Antibody edits at a glutaredoxin surface

This site on a bacterial glutaredoxin poses a mixed chemical problem: acidic and basic side chains share the surface with exposed backbone and a few nonpolar patches. The binder, an antibody Fv, has to accommodate them all. Every structure and binding effect here is predicted by computation, not measured.

Target sequence: MIELYLSEHCPYCVKVRNAMEEMQIPYVLRPVIVRSETPIALELKGRGGKAQVPYLVDPDRNVEMYESDDIIDYVRKHSDALLSE

Starting design: VH: EVQLQESGPSLVKPSQTLSLTCSVTGDSVSRNDWSWIRKFPGNKLEYMGYIDIEGDTEYHPSLKSRISITRDTSKNQHYLQLSSVTTEDTATYYCANYRGSYWGEGTLVTVSA VL: DIVLTQSPATLSVTPGDSVSLSCRASQSIIKNLHWYQQKSHESPRLLIKYIQLLHSGIPSRFSGSGSGTDFTLSINSVETEDFGMYFCQQSLDDIRTFGGGTKLEIK

The predicted pose of the binder on its target:
């Protein structure tokens, strides 16, 4: 199952959430408070190199990425596999 | 299909301001992040800066004092202004989206007296 | 500043050869490395994102590998349309930076 690091009000994150809802793909939410030092924000900085949202982790395919449009393109390309999980 | 096209002068005199327009079709300027990149003689690429969907900008540190990137959402365009140009600013200028999946054709700008 | 060093500067090959192009970062960029192609008189073309992910429409003869500071673009069986410049780019910084490029030319 893919994981998404998101912030509730970030407009790039809203774009990703809307795309996931449209595609009906389940995911694990990792909620990030932007510009904070919460454990999830620090974890994100360690994984990707910066505490920036949105961020995708696909552990089954060893894929991690920033950028809302890259994330949406990736999930759309793999939607059949992600829906079957 | 998203298309980007640069327009502006091909020749600029030293100390003047270089002004370029990027016209976007197939996407909304307000919904993405937009960048300017230039290629110097000798094939060196420099990422000059970008404007995000909230209208906030980030610039290359060496350009901060003389660069401005702006947008006009009603015209679906974004713009580069580079002030106090020298012959070292001679380059091909590209507009692109921030993530680099769409690029304009590029426009050569020569800075010469 | 993160500096990307590409080698070799020029690589002369015959169509059908397989090649590898190197990009080295001055510090770890984790997975934040991308590859572009630029042919003569064309704009840059995104080939690969995040080390290994082929961009839409890029032929499968292109592949990427590496991690941290050392990255490789591989072209299996070079075709005549592949000749041109290749640039790596890092995105760990908000202002992205490019490597100096490798010219792939016909022998």
């Amino acid at each position: 199952m893919i994981e998404l690091y998101l912030s509730e009000h970030c407009p790039y994150c809203v774009k990703v959430r809307n795309a996931m809802e449209e595609m009906q793909i389940p995911y694990v939410l990792r909620p990030v408070i932007v510009r904070s030092e919460t454990p999830i924000a620090l974890e994100l900085k360690g994984r990707g190199g910066k505490a920036q949202v949105p961020y995708l982790v696909d552990p089954d395919r060893n894929v991690e990425m920033y950028e809302s449009d890259d994330i949406i393109d990736y999930v759309r390309k793999h939607s059949d596999a992600l829906l079957s999980e | 299909e998203v298309q980007l096209q640069e327009s502006g002068p091909s020749l600029v005199k030293p100390s003047q301001t270089l002004s370029l327009t990027c016209s976007v079709t197939g996407d909304s300027v307000s919904r993405n992040d937009w960048s300017w990149i230039r290629k110097f003689p000798g094939n060196k690429l420099e990422y000059m800066g970008y404007i995000d969907i909230e209208g906030d900008t980030e610039y290359h540190p060496s350009l901060k004092s003389r660069i401005s990137i702006t947008r006009d959402t009603s015209k679906n365009q974004h713009y580069l202004q580079l002030s106090s140009v020298t012959t070292e600013d001679t380059a091909t200028y590209y507009c692109a989206n921030y993530r680099g999946s769409y690029w304009g054709e590029g426009t050569l700008v020569t800075v010469s007296a | 500043d993160i500096v990307l060093t590409q080698s070799p500067a020029t690589l002369s090959v015959t169509p059908g050869d397989s090649v590898s192009l190197s990009c080295r970062a001055s510090q770890s960029i984790i997975k934040n490395l991308h590859w572009y192609q630029q042919k003569s008189h064309e704009s840059p073309r995104l080939l690969i994102k995040y080390i290994q992910l082929l961009h839409s429409g890029i032929p499968s003869r292109f592949s990427g590998s590496g991690s941290g500071t050392d990255f490789t673009l591989s072209i299996n069986s070079v075709e005549t349309e592949d000749f041109g410049m290749y640039f790596c780019q890092q995105s760990l910084d908000d202002i992205r930076t490019f490597g100096g490029g490798t010219k792939l030319e016909i022998k």

H: and L: mark the binder's heavy and light chains, each numbered sequentially; unprefixed residues are the target's. Each candidate is built on and compared with the incumbent, the best design so far.

Candidate 1. H:Asp33 to Ser has a predicted cost for complex formation. This CDR-H1 aspartate hydrogen-bonds to Tyr12 and packs against it, though it lies near the like-charged Glu67. Serine keeps the bond and removes the charge but gives up the packing, which may matter more. Elsewhere, a salt bridge forms between L:Lys49 and Glu67, while that between L:Asp94 and Lys50 disappears.

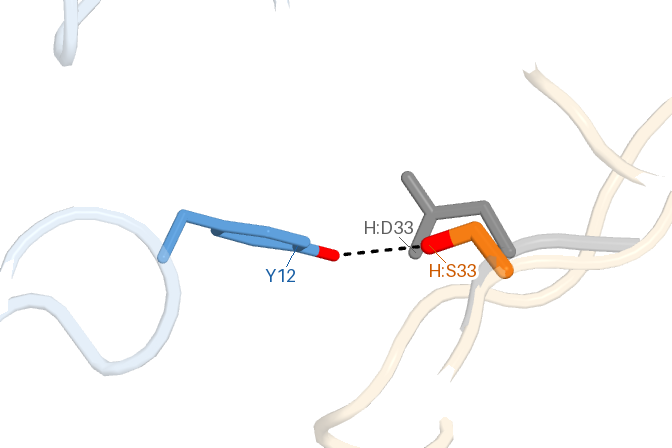
H:Asp33 to Ser beside Tyr12, with the old side chain gray, the new one orange and target residues blue. Throughout, dashed lines are the polar contacts of just the one model drawn; the description keeps to bonds found in a majority of the models.

Candidate 2. Following H:Tyr98 to Lys, the complex is predicted to be more stable. In CDR-H3, a ring that only rests against Glu67 gives way to an amine that forms a salt bridge with it. Matching the charge apparently outweighs losing the bridge from L:Asp94 to Lys50. This becomes the incumbent.

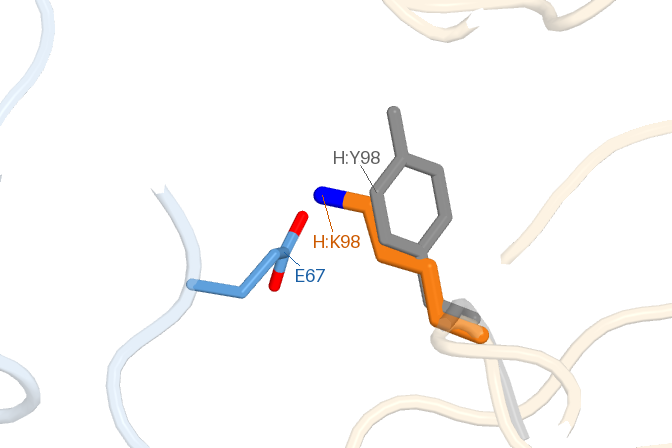
H:Tyr98 to Lys, with Glu67.

Candidate 3. In a word, the prediction for H:Asp52 to Asn is neutral. Both side chains merely graze Tyr12 from CDR-H2, so the charge seems dispensable. The incumbent stays.

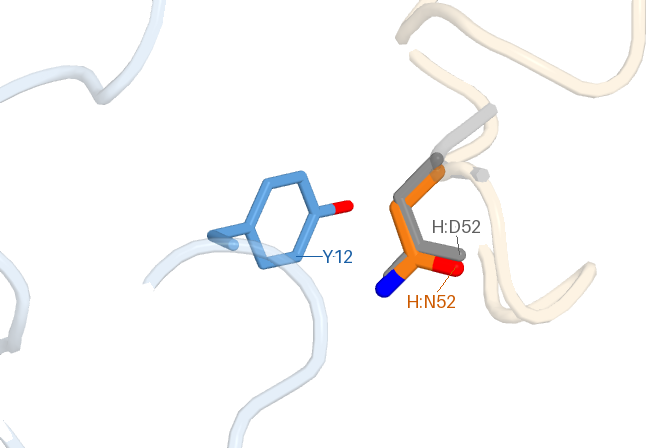
H:Asp52 to Asn, with Tyr12.

Candidate 4. H:Asp33 to Tyr with L:Tyr50 to Lys brings a large predicted loss. In the incumbent, H:Asp33 engages Tyr12, while L:Tyr50 in CDR-L2 packs against Met65 and Asp70 and hydrogen-bonds to Asp70 and the Tyr66 backbone. The candidate cannot be placed reliably on the target, so its contacts are unknown and neither edit can be singled out.

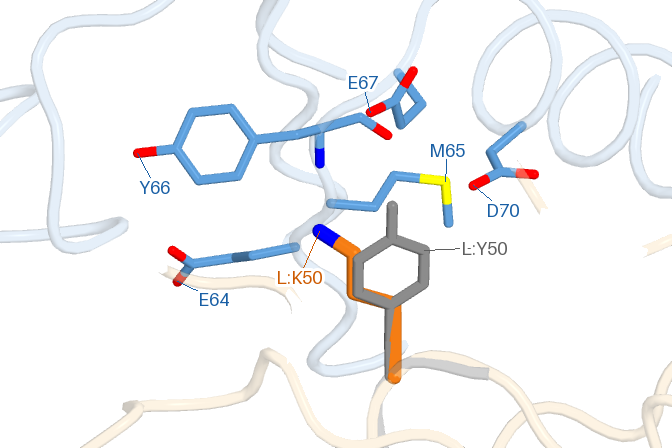
L:Tyr50 to Lys, laid onto the earlier pose, with Glu64, Met65, Tyr66, Glu67 and Asp70.

Candidate 5. After H:Arg31 to Lys, modelled stability is about the same. This CDR-H1 position bonds to Lys15 through its own backbone, which either residue can supply. The edit is not kept.

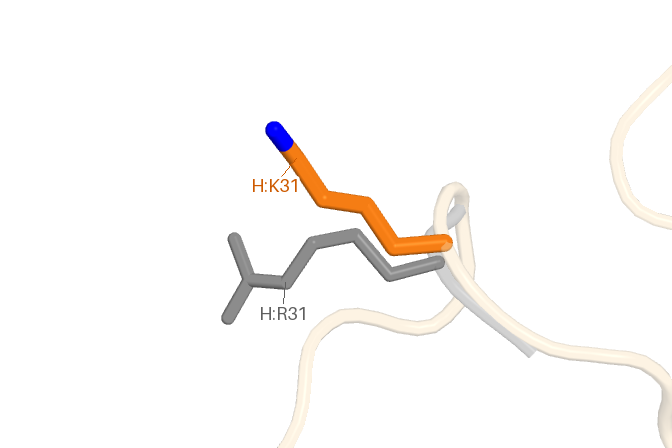
H:Arg31 to Lys, with no target residue close enough to draw.

Candidate 6. The computed verdict on H:Asp52 to Ser is worse. Serine brushes Tyr12 just as aspartate does, so the contacts offer no explanation. Since asparagine is tolerated, side-chain shape may matter within the loop itself.

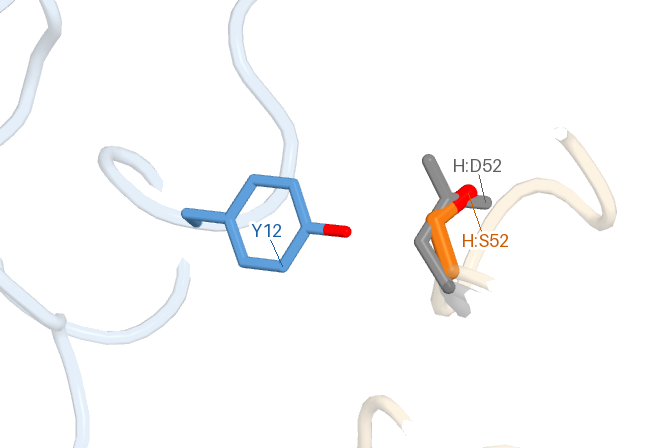
H:Asp52 to Ser, with Tyr12.

Candidate 7. H:Arg31 to Gly with H:Glu54 to Phe yields a predicted gain. Glycine retains the backbone bond to Lys15 and removes a positive charge from that lysine's neighborhood. In CDR-H2, phenylalanine replaces glutamate against Pro11, plausibly a better partner for proline's nonpolar ring. Either edit could be responsible, and both enter the incumbent.

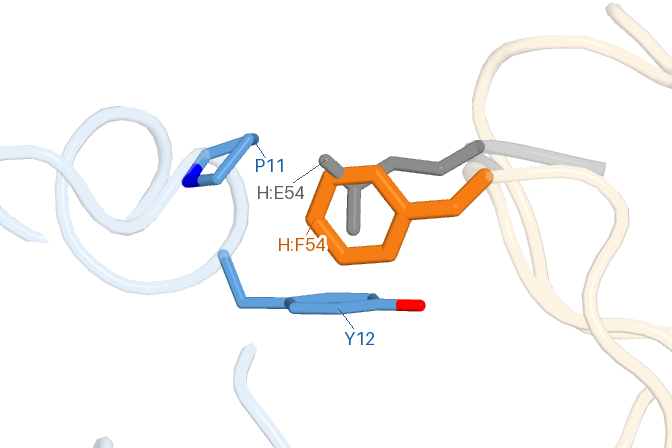
H:Glu54 to Phe, with Pro11 and Tyr12.

Candidate 8. Following H:Asp52 to Ser and L:Tyr50 to Asp, the modelled complex is far less stable. The serine still only grazes Tyr12. The aspartate keeps contact with Met65 but loses the tyrosine's hold on Tyr66 and Asp70, and brings negative charge toward an acidic patch. Nearby, L:Lys31 loses its bond to the Asn62 backbone. Serine is already unfavorable alone, so both edits may contribute.

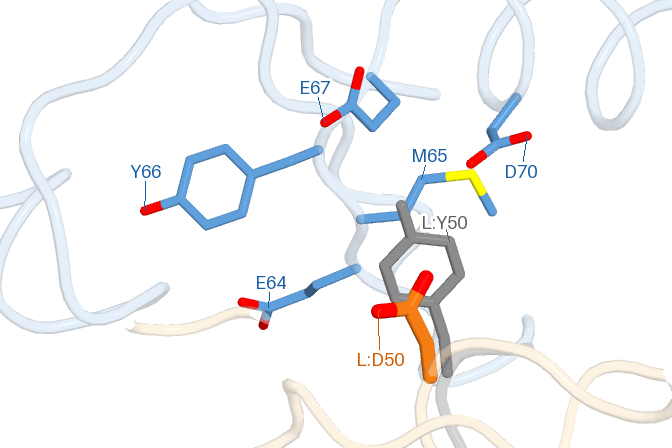
L:Tyr50 to Asp, with Glu64, Met65, Tyr66, Glu67 and Asp70.

Candidate 9. For L:Ile30 to Tyr with L:His55 to Asn, the prediction comes down to better. Isoleucine in CDR-L1 reaches only Gly48, whereas tyrosine lies along Arg47, Gly48 and Gly49, where glycines leave the backbone open to a flat ring. L:Asn32 gains packing on Tyr66, although H:Gly31 loses its bond to Lys15 and L:Lys49 its packing on Asp70. Neither residue at L:55 makes steady target contact, which suggests the tyrosine is responsible without isolating it. Both edits carry forward.

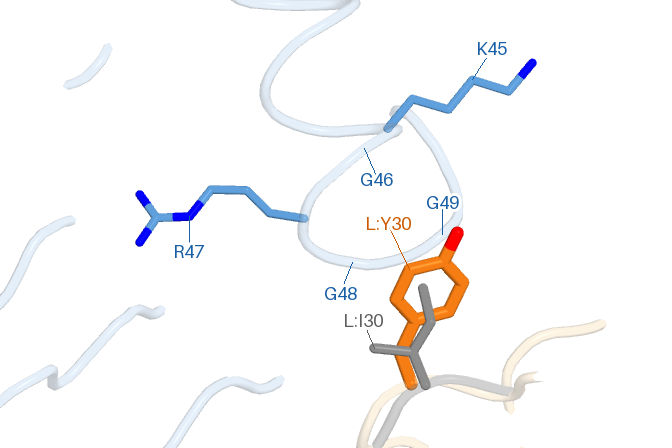
L:Ile30 to Tyr, with the stretch from Lys45 to Gly49.

Candidate 10. The computed consequence of H:Asp33 to Ile with L:Tyr50 to Val is a large loss. Isoleucine packs on Tyr12 and valine on Met65, but neither side chain can hydrogen-bond, and the polar links to Tyr12, Tyr66 and Asp70 vanish. H:Ile53 also loses its Pro11 packing and its backbone bond to Tyr12. Nonpolar contact alone seems insufficient for this pair.

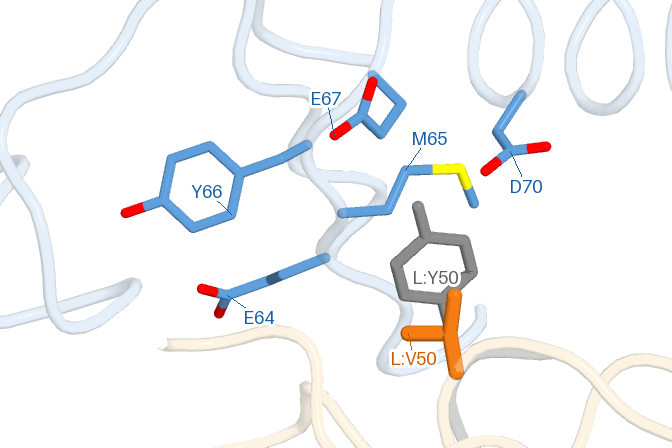
L:Tyr50 to Val, with Glu64, Met65, Tyr66, Glu67 and Asp70.

Candidate 11. With L:Tyr50 to Glu, predicted stability falls sharply. Glutamate still meets Met65 and bonds to the Tyr66 backbone, but it sets a like charge beside Asp70, tyrosine's former hydrogen-bond partner. The binder shifts, losing the salt bridge from H:Lys98 to Glu67 and the H:Ile53 backbone bond to Tyr12. This single edit exposes the position's sensitivity, probably to both the missing ring and the repulsion.

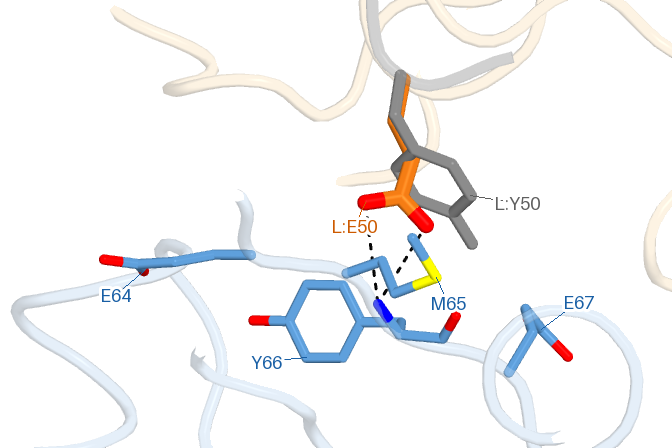
L:Tyr50 to Glu, with the old binder laid onto the new pose, near Glu64, Met65, Tyr66 and Glu67.

Candidate 12. The short verdict on L:Leu92 to Tyr is much worse, as modelled. The CDR-L3 leucine packs against Gly49 and Lys50. Tyrosine keeps the backbone bond to Lys50 and adds a bond to the Gly49 backbone, yet no longer packs on Lys50. L:Asn32 also loses its bond to Gly48, and L:Lys31 its packing on Glu64, so the ring may be disturbing its neighbors.

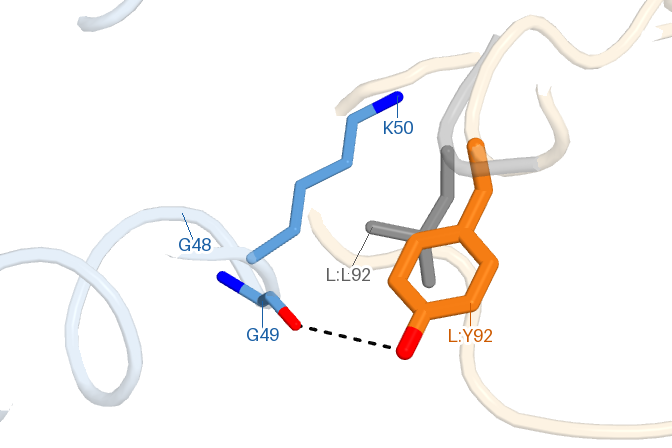
L:Leu92 to Tyr, with Gly48, Gly49 and Lys50.

Candidate 13. L:Gln52 to Arg with L:Leu53 to Arg, both in CDR-L2, is computed to hinder complex formation. L:Arg52 keeps glutamine's bond to the Asn62 backbone and adds one to that of Arg61. L:Arg53 stays on Tyr74 but abandons leucine's packing on Val63 and approaches the like-charged Lys77. That lost packing and repulsion could outweigh the added bond.

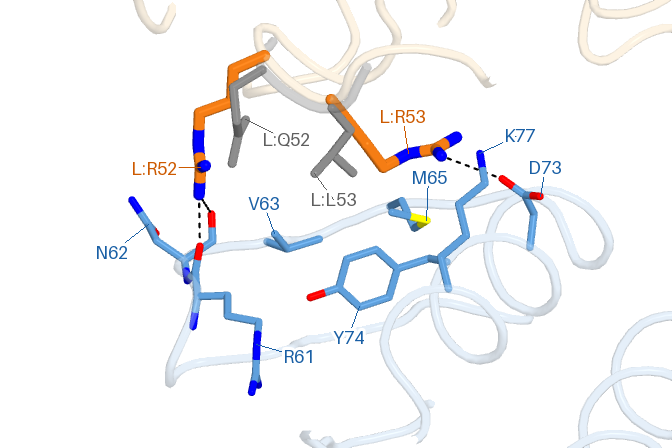
L:Gln52 to Arg and L:Leu53 to Arg, with Arg61, Asn62, Val63, Tyr74 and Lys77.

Candidate 14. Following H:Gly31 to Ser and H:Phe54 to Leu, the complex is predicted to be about equally stable. Serine restores the backbone bond to Lys15, which glycine now only skims, and leucine takes over the packing on Pro11. An aromatic ring appears optional there, though the edits could offset each other. The incumbent stays.

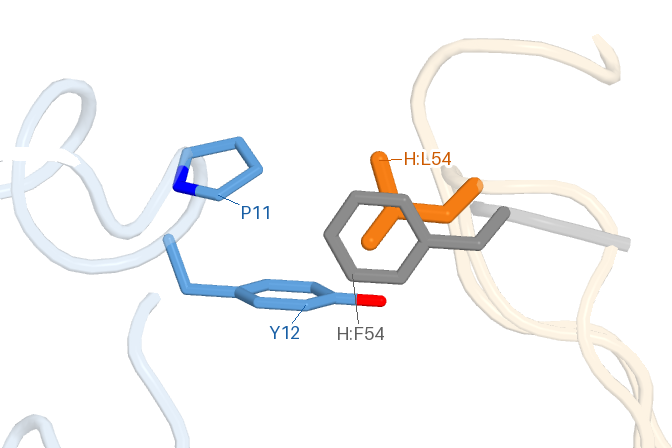
H:Phe54 to Leu, with Pro11 and Tyr12.

Candidate 15. Summed up, L:Lys31 to Asn with L:Tyr50 to Met is predicted to be worse. Asparagine in CDR-L1 trades lysine's bonds to Asn62 and packing on Glu64 for a bond to the Glu64 backbone. Methionine keeps only the Met65 contact, having no hydroxyl to offer. Packing on Arg47 and Tyr74 also lapses, so the cost may be spread across the light chain.

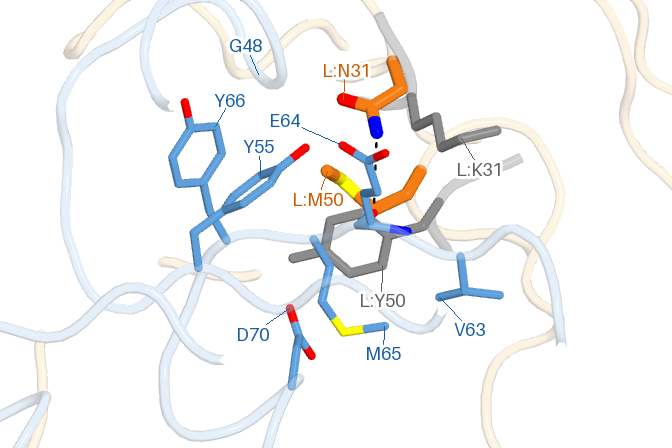
L:Lys31 to Asn and L:Tyr50 to Met, with Glu64, Met65, Tyr66 and Asp70.

Candidate 16. H:Asp52 to Asn with H:Asp56 to Glu makes no appreciable difference to predicted complex formation. Asparagine again just brushes Tyr12, and neither acid at H:56 in CDR-H2 holds a steady target contact. Neither edit is kept.

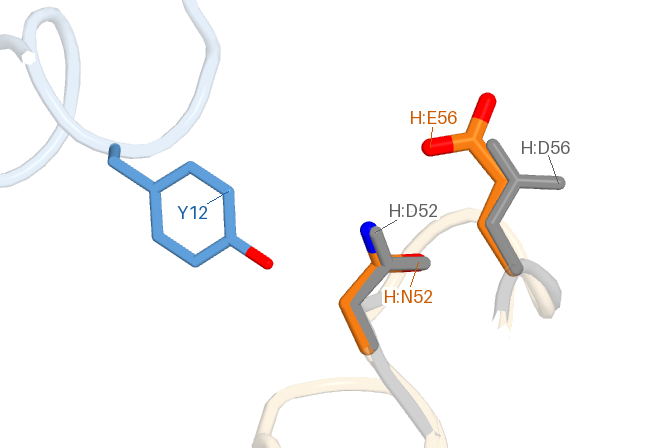
H:Asp52 to Asn and H:Asp56 to Glu, with Tyr12.

The best design overall is candidate 9, carrying H:Arg31 to Gly, H:Glu54 to Phe, H:Tyr98 to Lys, L:Ile30 to Tyr and L:His55 to Asn. It is predicted to bind far better than the start, with a confidently modelled interface.

Final design: VH: EVQLQESGPSLVKPSQTLSLTCSVTGDSVSGNDWSWIRKFPGNKLEYMGYIDIFGDTEYHPSLKSRISITRDTSKNQHYLQLSSVTTEDTATYYCANKRGSYWGEGTLVTVSA VL: DIVLTQSPATLSVTPGDSVSLSCRASQSIYKNLHWYQQKSHESPRLLIKYIQLLNSGIPSRFSGSGSGTDFTLSINSVETEDFGMYFCQQSLDDIRTFGGGTKLEIK

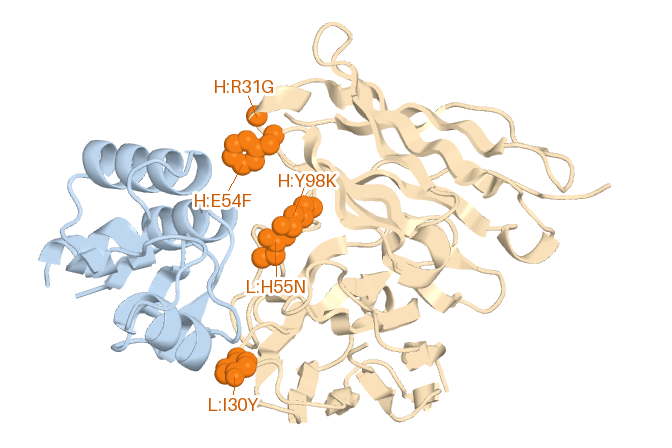
The final complex, with the target pale blue, the binder pale orange and side chains that differ from the start as orange spheres.

The predictions favor positive charge facing the target's acidic patch: H:Lys98 and L:Arg96 at Glu67, H:Arg99 at Asp70 and Asp73, and L:Lys49 at Asp70. Of these, only H:98 is tested by an edit. Beside them, L:Tyr50 combines packing on Met65 with hydrogen bonds to Tyr66 and Asp70, and every candidate replacing it fares worse.

Around Pro11 and Tyr12, the favored arrangement is an aspartate at H:33 that both packs and hydrogen-bonds, supported by H:Ile53 and a nonpolar residue at H:54. On the light chain, it is a flat ring at L:30 over the glycine loop, lysine at L:31 reaching Asn62, and leucines at L:53 and L:92. The preferences at H:54, L:30, L:31 and L:53 rest on paired edits and are less certain.

The predictions argue against acids at L:50, tyrosine at L:92, serine at H:33 or H:52 and, more tentatively, positive charge near Lys77. On this surface, they do not favor adding a hydrogen bond at the expense of the surrounding packing.